Designing a minibinder against a virion structural protein

The target is a virion structural protein, or possibly one domain of it: MANTFKIKSNDAMPTSAGTFQTLYTVQASTTTVVLGLILCNVHSSAVTASVKMSSNTVDTETNVDTLVVKDVSIPAGSSLEVLSGSKLVLQTTDLLKIDCSVSAKIDATLSIMEIT

The starting design is an 80-residue minibinder: SSESEKELREILNSKEFKELEKKFGKKVREVIEEAFEAFGGDVVKVAELLRVLINQARALPGSMKSFIKNVRDVLKELMQ

The predicted pose of the binder on its target:
């Protein structure tokens, strides 16, 4: 079992306003603990941003897609920590996706530990 | 091992670590030492954690208290 701290980042998210773009996909045989997700608004005015967790993992029940935050306002040039004080645990094939009211104006930084 | 402990001391004496500890206090040292134990003396993994902490602190310094707590919680689970 390997435990690895990592940063995953992407810029100019999303490609199209109002369309969720994948930031991170959990790889095979991996559990990911999300320690933090920072969204920085690089636009000159306020935007609204959303984060979706996409999952169909089956245990007793089947997971469904859920919004972690919906249309949260981020002032121009400001950053938001999406998971303030909370941790999110993801399993193989789960996705974290980002949307924004304006295309290409979110820089996203994900801090994780992968358990393989 | 004494070699791993020497390498940990080098991390703890590094400019990057000392600047982080000065700004956010001794919890930074504590979490790095806890990571050393949790990873069985693997200083490469400890250095990876330090880079993550530095990035978080630079990007959103106001989040560091809760972020360090999240990291410590995870390390605690690894020790069990």
């Amino acid at each position: 079992m390997a435990n690895t701290f990592k940063i995953k980042s992407n810029d100019a998210m999303p490609t199209s306003a109002g369309t969720f773009q994948t930031l991170y996909t959990v790889q095979a045989s991996t559990t990911t603990v999300v320690l933090g997700l920072i969204l920085c608004n690089v636009h000159s005015s306020a935007v609204t941003a959303s984060v979706k967790m996409s999952s169909n993992t089956v245990d007793t029940e089947t997971n469904v897609d859920t919004l972690v935050v919906k249309d949260v306002s981020i002032p121009a040039g400001s950053s938001l920590e999406v998971l303030s004080g909370s941790k999110l645990v993801l399993q193989t094939t789960d996705l974290l996706k980002i949307d924004c009211s304006v295309s290409a104006k979110i820089d996203a930084t994900l801090s994780i530990m992968e358990i393989t | 091992s004494s070699e791993s402990e020497k390498e940990l001391r080098e991390i703890l004496n590094s400019k990057e670590f000392k600047e982080l500890e000065k700004k956010f206090g001794k919890k930074v040292r504590e979490v790095i030492e806890e990571a050393f134990e949790a990873f069985g003396g693997d200083v490469v993994k400890v250095a990876e954690l330090l880079r993550v902490l530095i990035n978080q602190a630079r990007a959103l310094p106001g989040s560091m208290k809760s972020f360090i707590k999240n990291v410590r919680d995870v390390l605690k689970e690894l020790m069990q």

Every structure and every effect on binding described here comes from computation, not measurement.

Problem: The starting design is the first reference. What does Leu49Phe, in the binder's helix 4, do to it?

Solution: The substitution is predicted to be very harmful. Leu49 rests against the target's Phe5, whereas the variant cannot be placed on the target with confidence. A rigid ring may be too bulky for the space that leucine fills. The reference is unchanged.

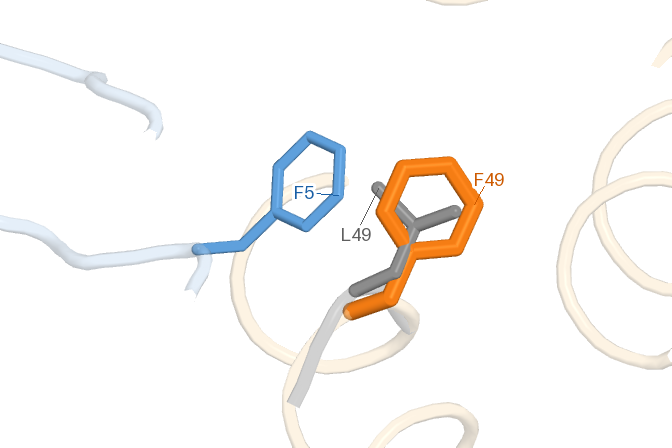
Leu49Phe beside the target's Phe5, with the old side chain in gray, the new one in orange and the target residue in blue. In every panel, a dashed line is a polar contact in that particular model; the description keeps to bonds found in a majority of the models.

Problem: How does the binder fare with Phe39Glu, in helix 3?

Solution: It is predicted to bind far worse. Phe39 lies against the target's Asn3 and Phe5, and with glutamate no reliable complex emerges. A charged group is probably a poor partner for the nonpolar ring of Phe5, so Phe39 stays.

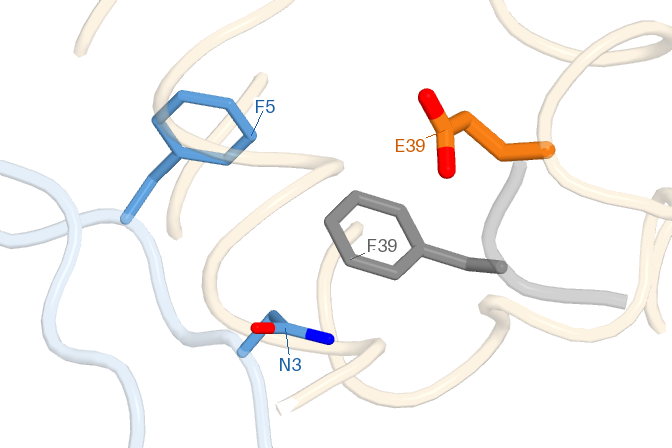
Phe39Glu, overlaid on the reference pose, with the target's Asn3 and Phe5.

Problem: What follows from Asp73Leu, in helix 5?

Solution: A much weaker binder is expected. Asp73 forms a salt bridge with the target's Lys87, which the uncharged leucine only grazes. The binder's Val74 gains contact with that lysine, but its Asn70 loses a hydrogen bond to the backbone of target Leu35. Nonpolar contact apparently cannot replace these polar links, and Asp73 is kept.

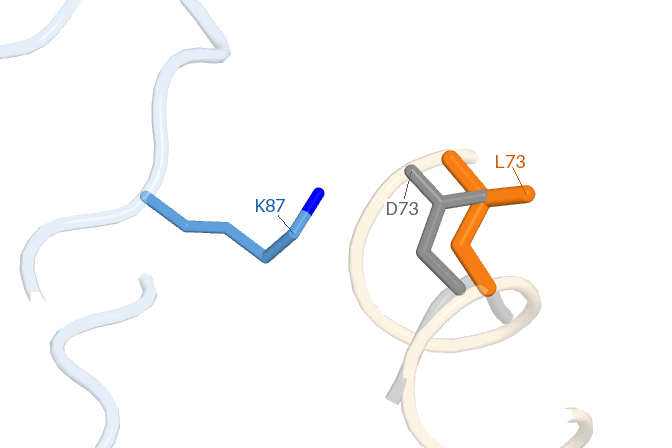
Asp73Leu next to the target's Lys87.

Problem: This round pairs Asn55Ile in helix 4 with Asn70His in helix 5. What is their effect?

Solution: The pair is predicted to be harmful and is dropped. Either residue at position 55 touches the target's Ile7. His70 still contacts the target's Lys87 and leans on Leu35, but its backbone partner for hydrogen bonding is Val34 instead of Leu35. The binder's Leu75 also leaves target Phe5. Helix 5 may have shifted, though neither substitution can be blamed alone.

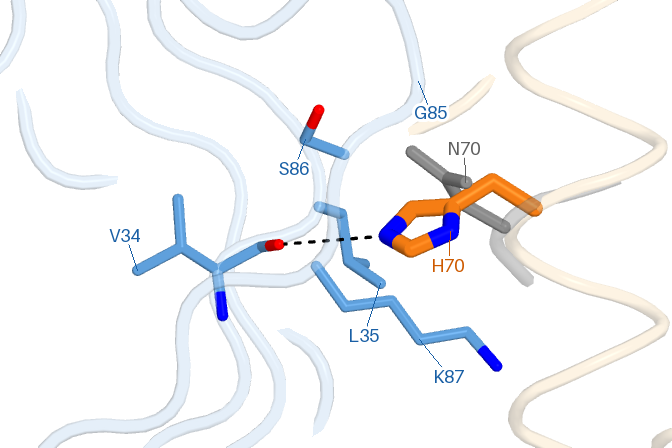
Asn70His among the target's Val34, Leu35, Gly85, Ser86 and Lys87.

Problem: What happens when Phe39His in helix 3 joins Glu48Asp in helix 4?

Solution: Predicted binding is far worse, and the reference stands. Phe39 covers the target's Asn3 and Phe5, while Glu48 only brushes Thr4 and Phe5; the variant has no dependable placement. The more polar histidine is a plausible cause, given the glutamate result at position 39, but this round does not isolate it.

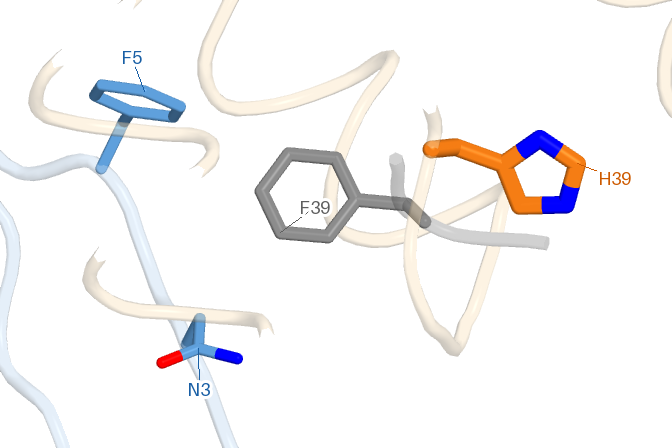
Phe39His, overlaid on the reference pose, with the target's Asn3 and Phe5.

Problem: How does helix 5 take Ser66Pro together with Asn70Pro?

Solution: The variant is expected to be a much weaker binder and is set aside. Ser66 hardly reaches the target's Gly85, but Asn70 bonds to the Leu35 backbone and touches Lys87. No convincing complex forms with the prolines. Proline lacks the backbone hydrogen that a helix needs, so the pair may distort helix 5 as well as remove Asn70's bond.

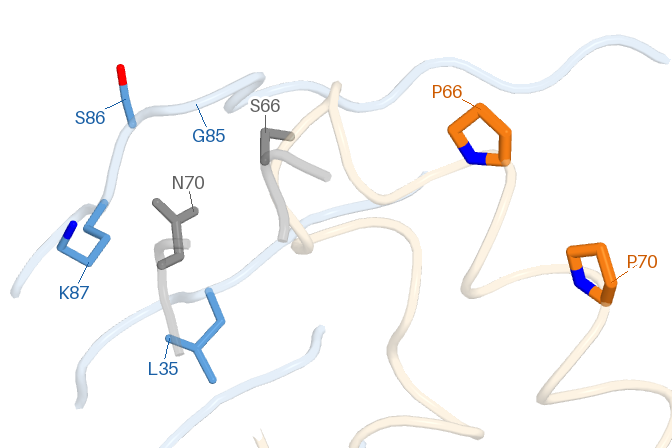
Ser66Pro and Asn70Pro, overlaid on the reference pose, with the target's Leu35, Gly85, Ser86 and Lys87.

Problem: Glu48Arg reverses a charge in helix 4. What is the result?

Solution: It is predicted to be very harmful, so Glu48 remains. Arginine settles against the target's Thr4, which glutamate scarcely met. However, the binder's Lys45 loses its hydrogen bond to Thr4, and its Val52 loses contact with target Lys6. The long, positive side chain may crowd or repel Lys45, one helical turn away.

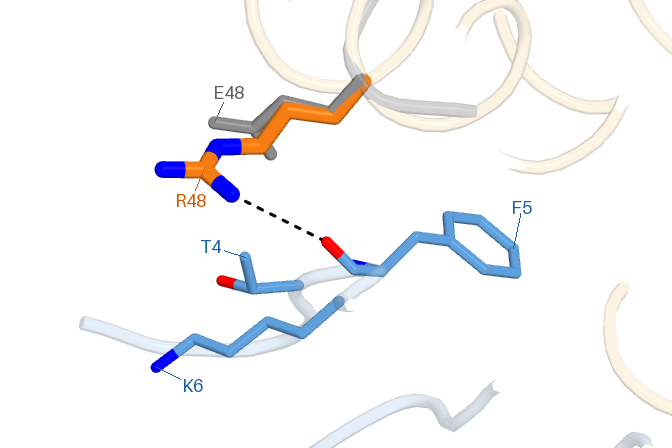
Glu48Arg near the target's Thr4, Phe5 and Lys6.

Problem: What does Arg51Phe, also in helix 4, bring?

Solution: The design is predicted to bind worse, and Arg51 is retained. Both side chains make only glancing contact with the target's Ile7, so the contacts do not explain the loss.

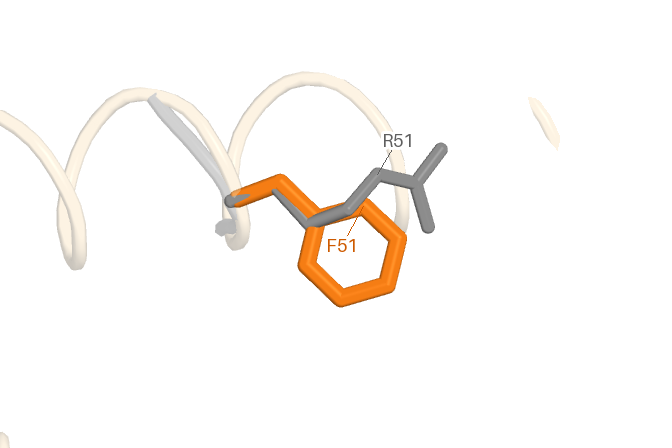
Arg51Phe, with no target residue near enough to be drawn.

Problem: Returning to position 49 in helix 4, how does Leu49Arg compare with the reference?

Solution: Much weaker binding is expected. Where leucine sat against the target's Phe5, arginine leaves the binder without a trustworthy pose. Both arginine and phenylalanine are larger than leucine, which suggests a tight space, and burying a charge would add to the cost. Leu49 stays.

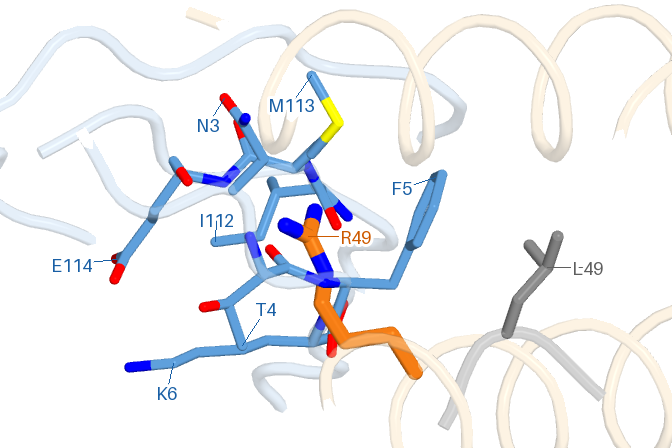
Leu49Arg, overlaid on the reference pose, with the target's Asn3 to Lys6 and Ile112 to Glu114.

Problem: What is the effect of Gln56His, further along helix 4?

Solution: It is predicted to be helpful, and this design becomes the reference. Histidine preserves glutamine's hydrogen bond to the target's Glu81, adds one to Ser111, and fits against Gly36 and Ile38. The binder's Ala59 now meets target Ile38 and Thr109, and its backbone bonds to Ser79. A compact ring with polar nitrogens seems to suit this partly polar, partly nonpolar patch of strands.

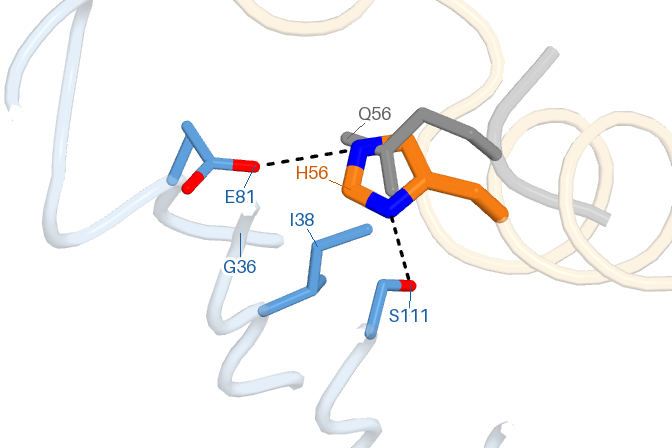
Gln56His with the target's Gly36, Ile38, Glu81 and Ser111.

Problem: How do Ala59Trp in helix 4 and Lys69Glu in helix 5 affect the new reference?

Solution: Together they are predicted to be very harmful, and neither is kept. Ala59 sits against the target's Ile38 and Thr109, and Lys69 lies near the similarly charged target Lys87. The variant's placement is uncertain. Glutamate should in principle ease that repulsion, so tryptophan's bulk is the likelier cause, although the effects are not separated.

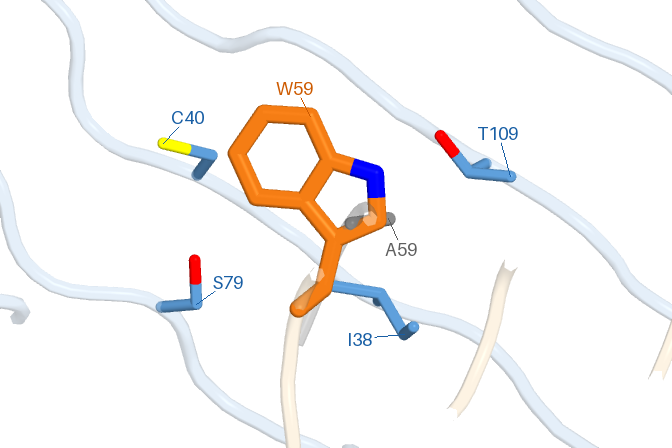
Ala59Trp with the target's Ile38, Cys40, Ser79 and Thr109.

Problem: What comes of Asn55Ala in helix 4 combined with Ser66Asn in helix 5?

Solution: This variant is expected to be a stronger binder, and both substitutions enter the reference. Ala55 still touches the target's Ile7, while Asn66 extends serine's contact with target Ser84 to Gly85. Hydrogen bonds from His56 to target Glu81 and from the Ala59 backbone to target Ser79 disappear, so the contacts explain the gain only partly. Alanine's preference for helices may contribute, but neither change is tested alone.

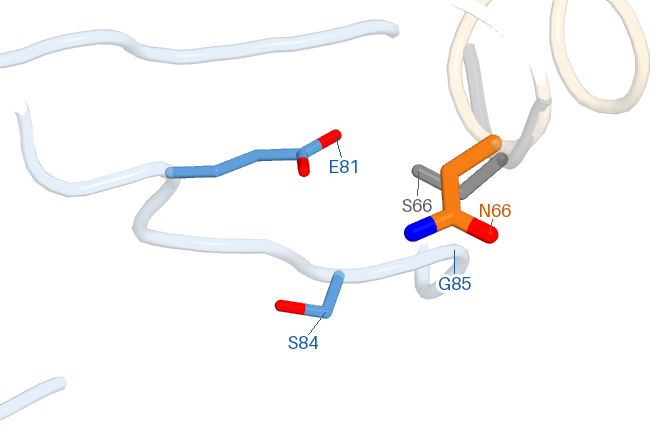
Ser66Asn with the target's Glu81, Ser84 and Gly85.

Problem: This round tries Val52Met in helix 4 with Ser63Ala in helix 5. How does it go?

Solution: The design is predicted to bind far worse and is discarded. Val52 touches the target's Phe5, Lys6 and Ile7; methionine gives up Lys6 and reaches Leu35 and Ser111. Ala63 meets target Glu81, where serine had no steady partner. His56 bonds to target Glu81 instead of Ser111, and Leu60 gains target Ser79, but Lys45 loses its bond to target Thr4 and Ala55 leaves Ile7. The longer methionine may displace helix 4.

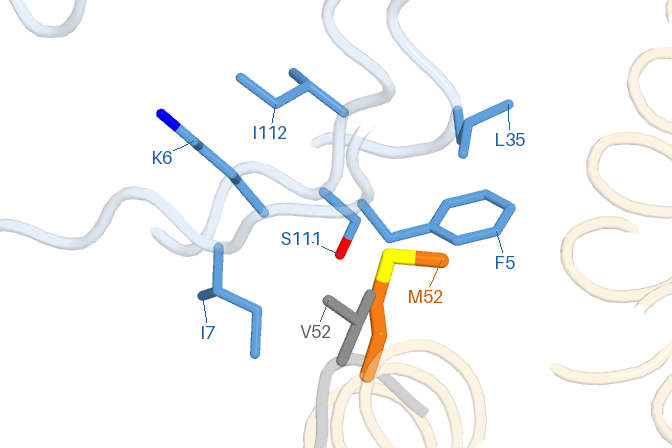
Val52Met with the target's Phe5, Lys6, Ile7, Leu35, Ser111 and Ile112.

Problem: What if Ser63Ala is paired instead with Phe67Leu, also in helix 5?

Solution: Better binding is predicted, and the reference takes on both. Ala63 again touches the target's Glu81. Leu67 keeps phenylalanine's contact with target Leu35 but not with Gly36 or Ser111. Leu60 reaches target Ser79, and Asn66 trades contact with target Ser84 for a hydrogen bond to Glu81. Asn70 now bonds to the backbone of target Gly85 instead of Ser86, though it no longer packs against Gly85. The smaller leucine may let helix 5 settle differently. Since Ser63Ala appears in both a loss and a gain, its own effect remains unclear.

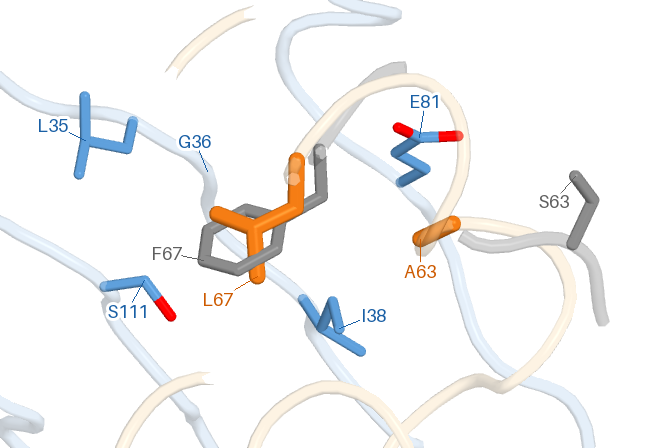
Phe67Leu and Ser63Ala with the target's Leu35, Gly36, Ile38, Glu81 and Ser111.

Problem: How does the binder respond to Ala55Asn in helix 4 plus Leu75Trp in helix 5?

Solution: It is expected to be a much weaker binder, so the reference holds. Position 55 still meets the target's Ile7 and position 75 its Phe5, but the binder's Val74 loses both Phe5 and Leu35. Tryptophan may lift its neighbor off the target, though the restored asparagine could also matter.

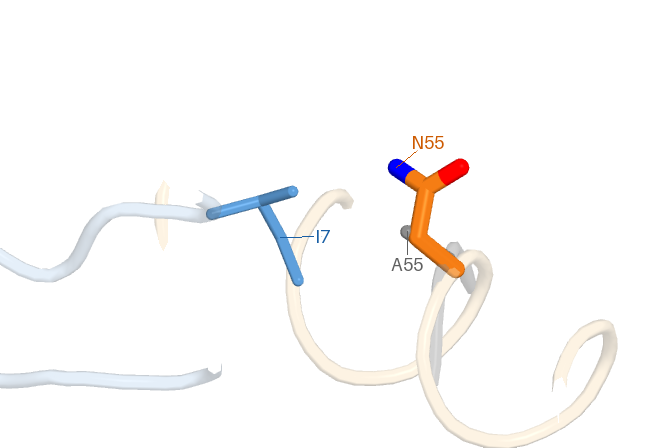
Ala55Asn beside the target's Ile7.

Problem: What do Ala63Leu and Leu75Ala, both in helix 5, do together?

Solution: They are predicted to be very harmful and are not adopted. In the reference, Ala63 touches the target's Glu81 and Leu75 its Phe5, while the variant finds no reliable pose. Leucine may crowd Glu81, alanine may leave a gap beside Phe5, or both.

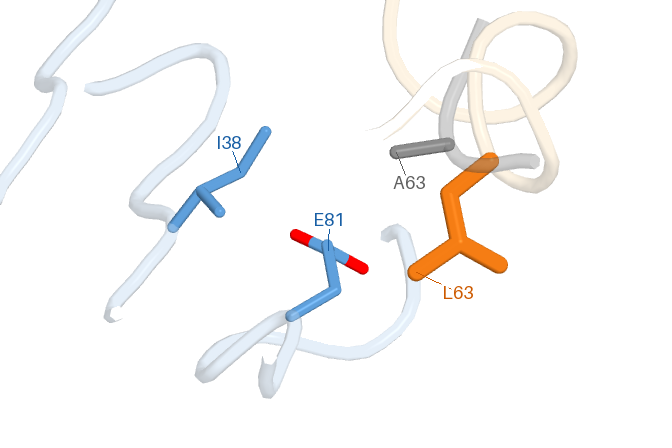
Ala63Leu with the target's Ile38 and Glu81.

The best design overall carries Asn55Ala, Gln56His, Ser63Ala, Ser66Asn and Phe67Leu. It has a confidently modelled interface and is predicted to bind far better than the start.

Its sequence is: SSESEKELREILNSKEFKELEKKFGKKVREVIEEAFEAFGGDVVKVAELLRVLIAHARALPGAMKNLIKNVRDVLKELMQ

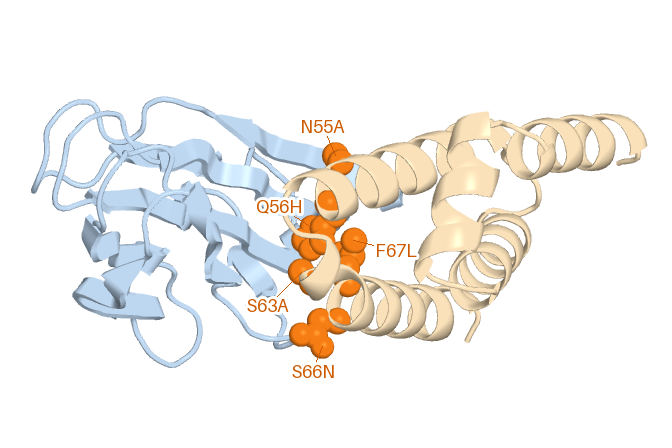
The final complex, with the target in pale blue, the binder in pale orange and the side chains that differ from the start as orange spheres.

Against this target, the predictions favor a close nonpolar fit around Phe5, supplied by the binder's Phe39, Leu49, Val52, Val71, Val74 and Leu75. They also favor keeping polar anchors: Lys45 bonding to target Asn3 and Thr4, Asn70 to the target backbone at Leu35 and Gly85, and an acidic Asp73 opposite target Lys87. Histidine at 56, which both packs and hydrogen bonds, is the only gain traced to a single substitution. Small alanines at 55 and 63, a polar asparagine at 66 and leucine at 67 are favored in the pairs tested.

The predictions argue against charge at 39, larger side chains at 49, arginine at 48, phenylalanine at 51 and loss of the salt bridge at 73. Less certainly, because the evidence comes from pairs, they also disfavor extra bulk at 52, 59 or 63, resizing Leu75, and prolines in helix 5.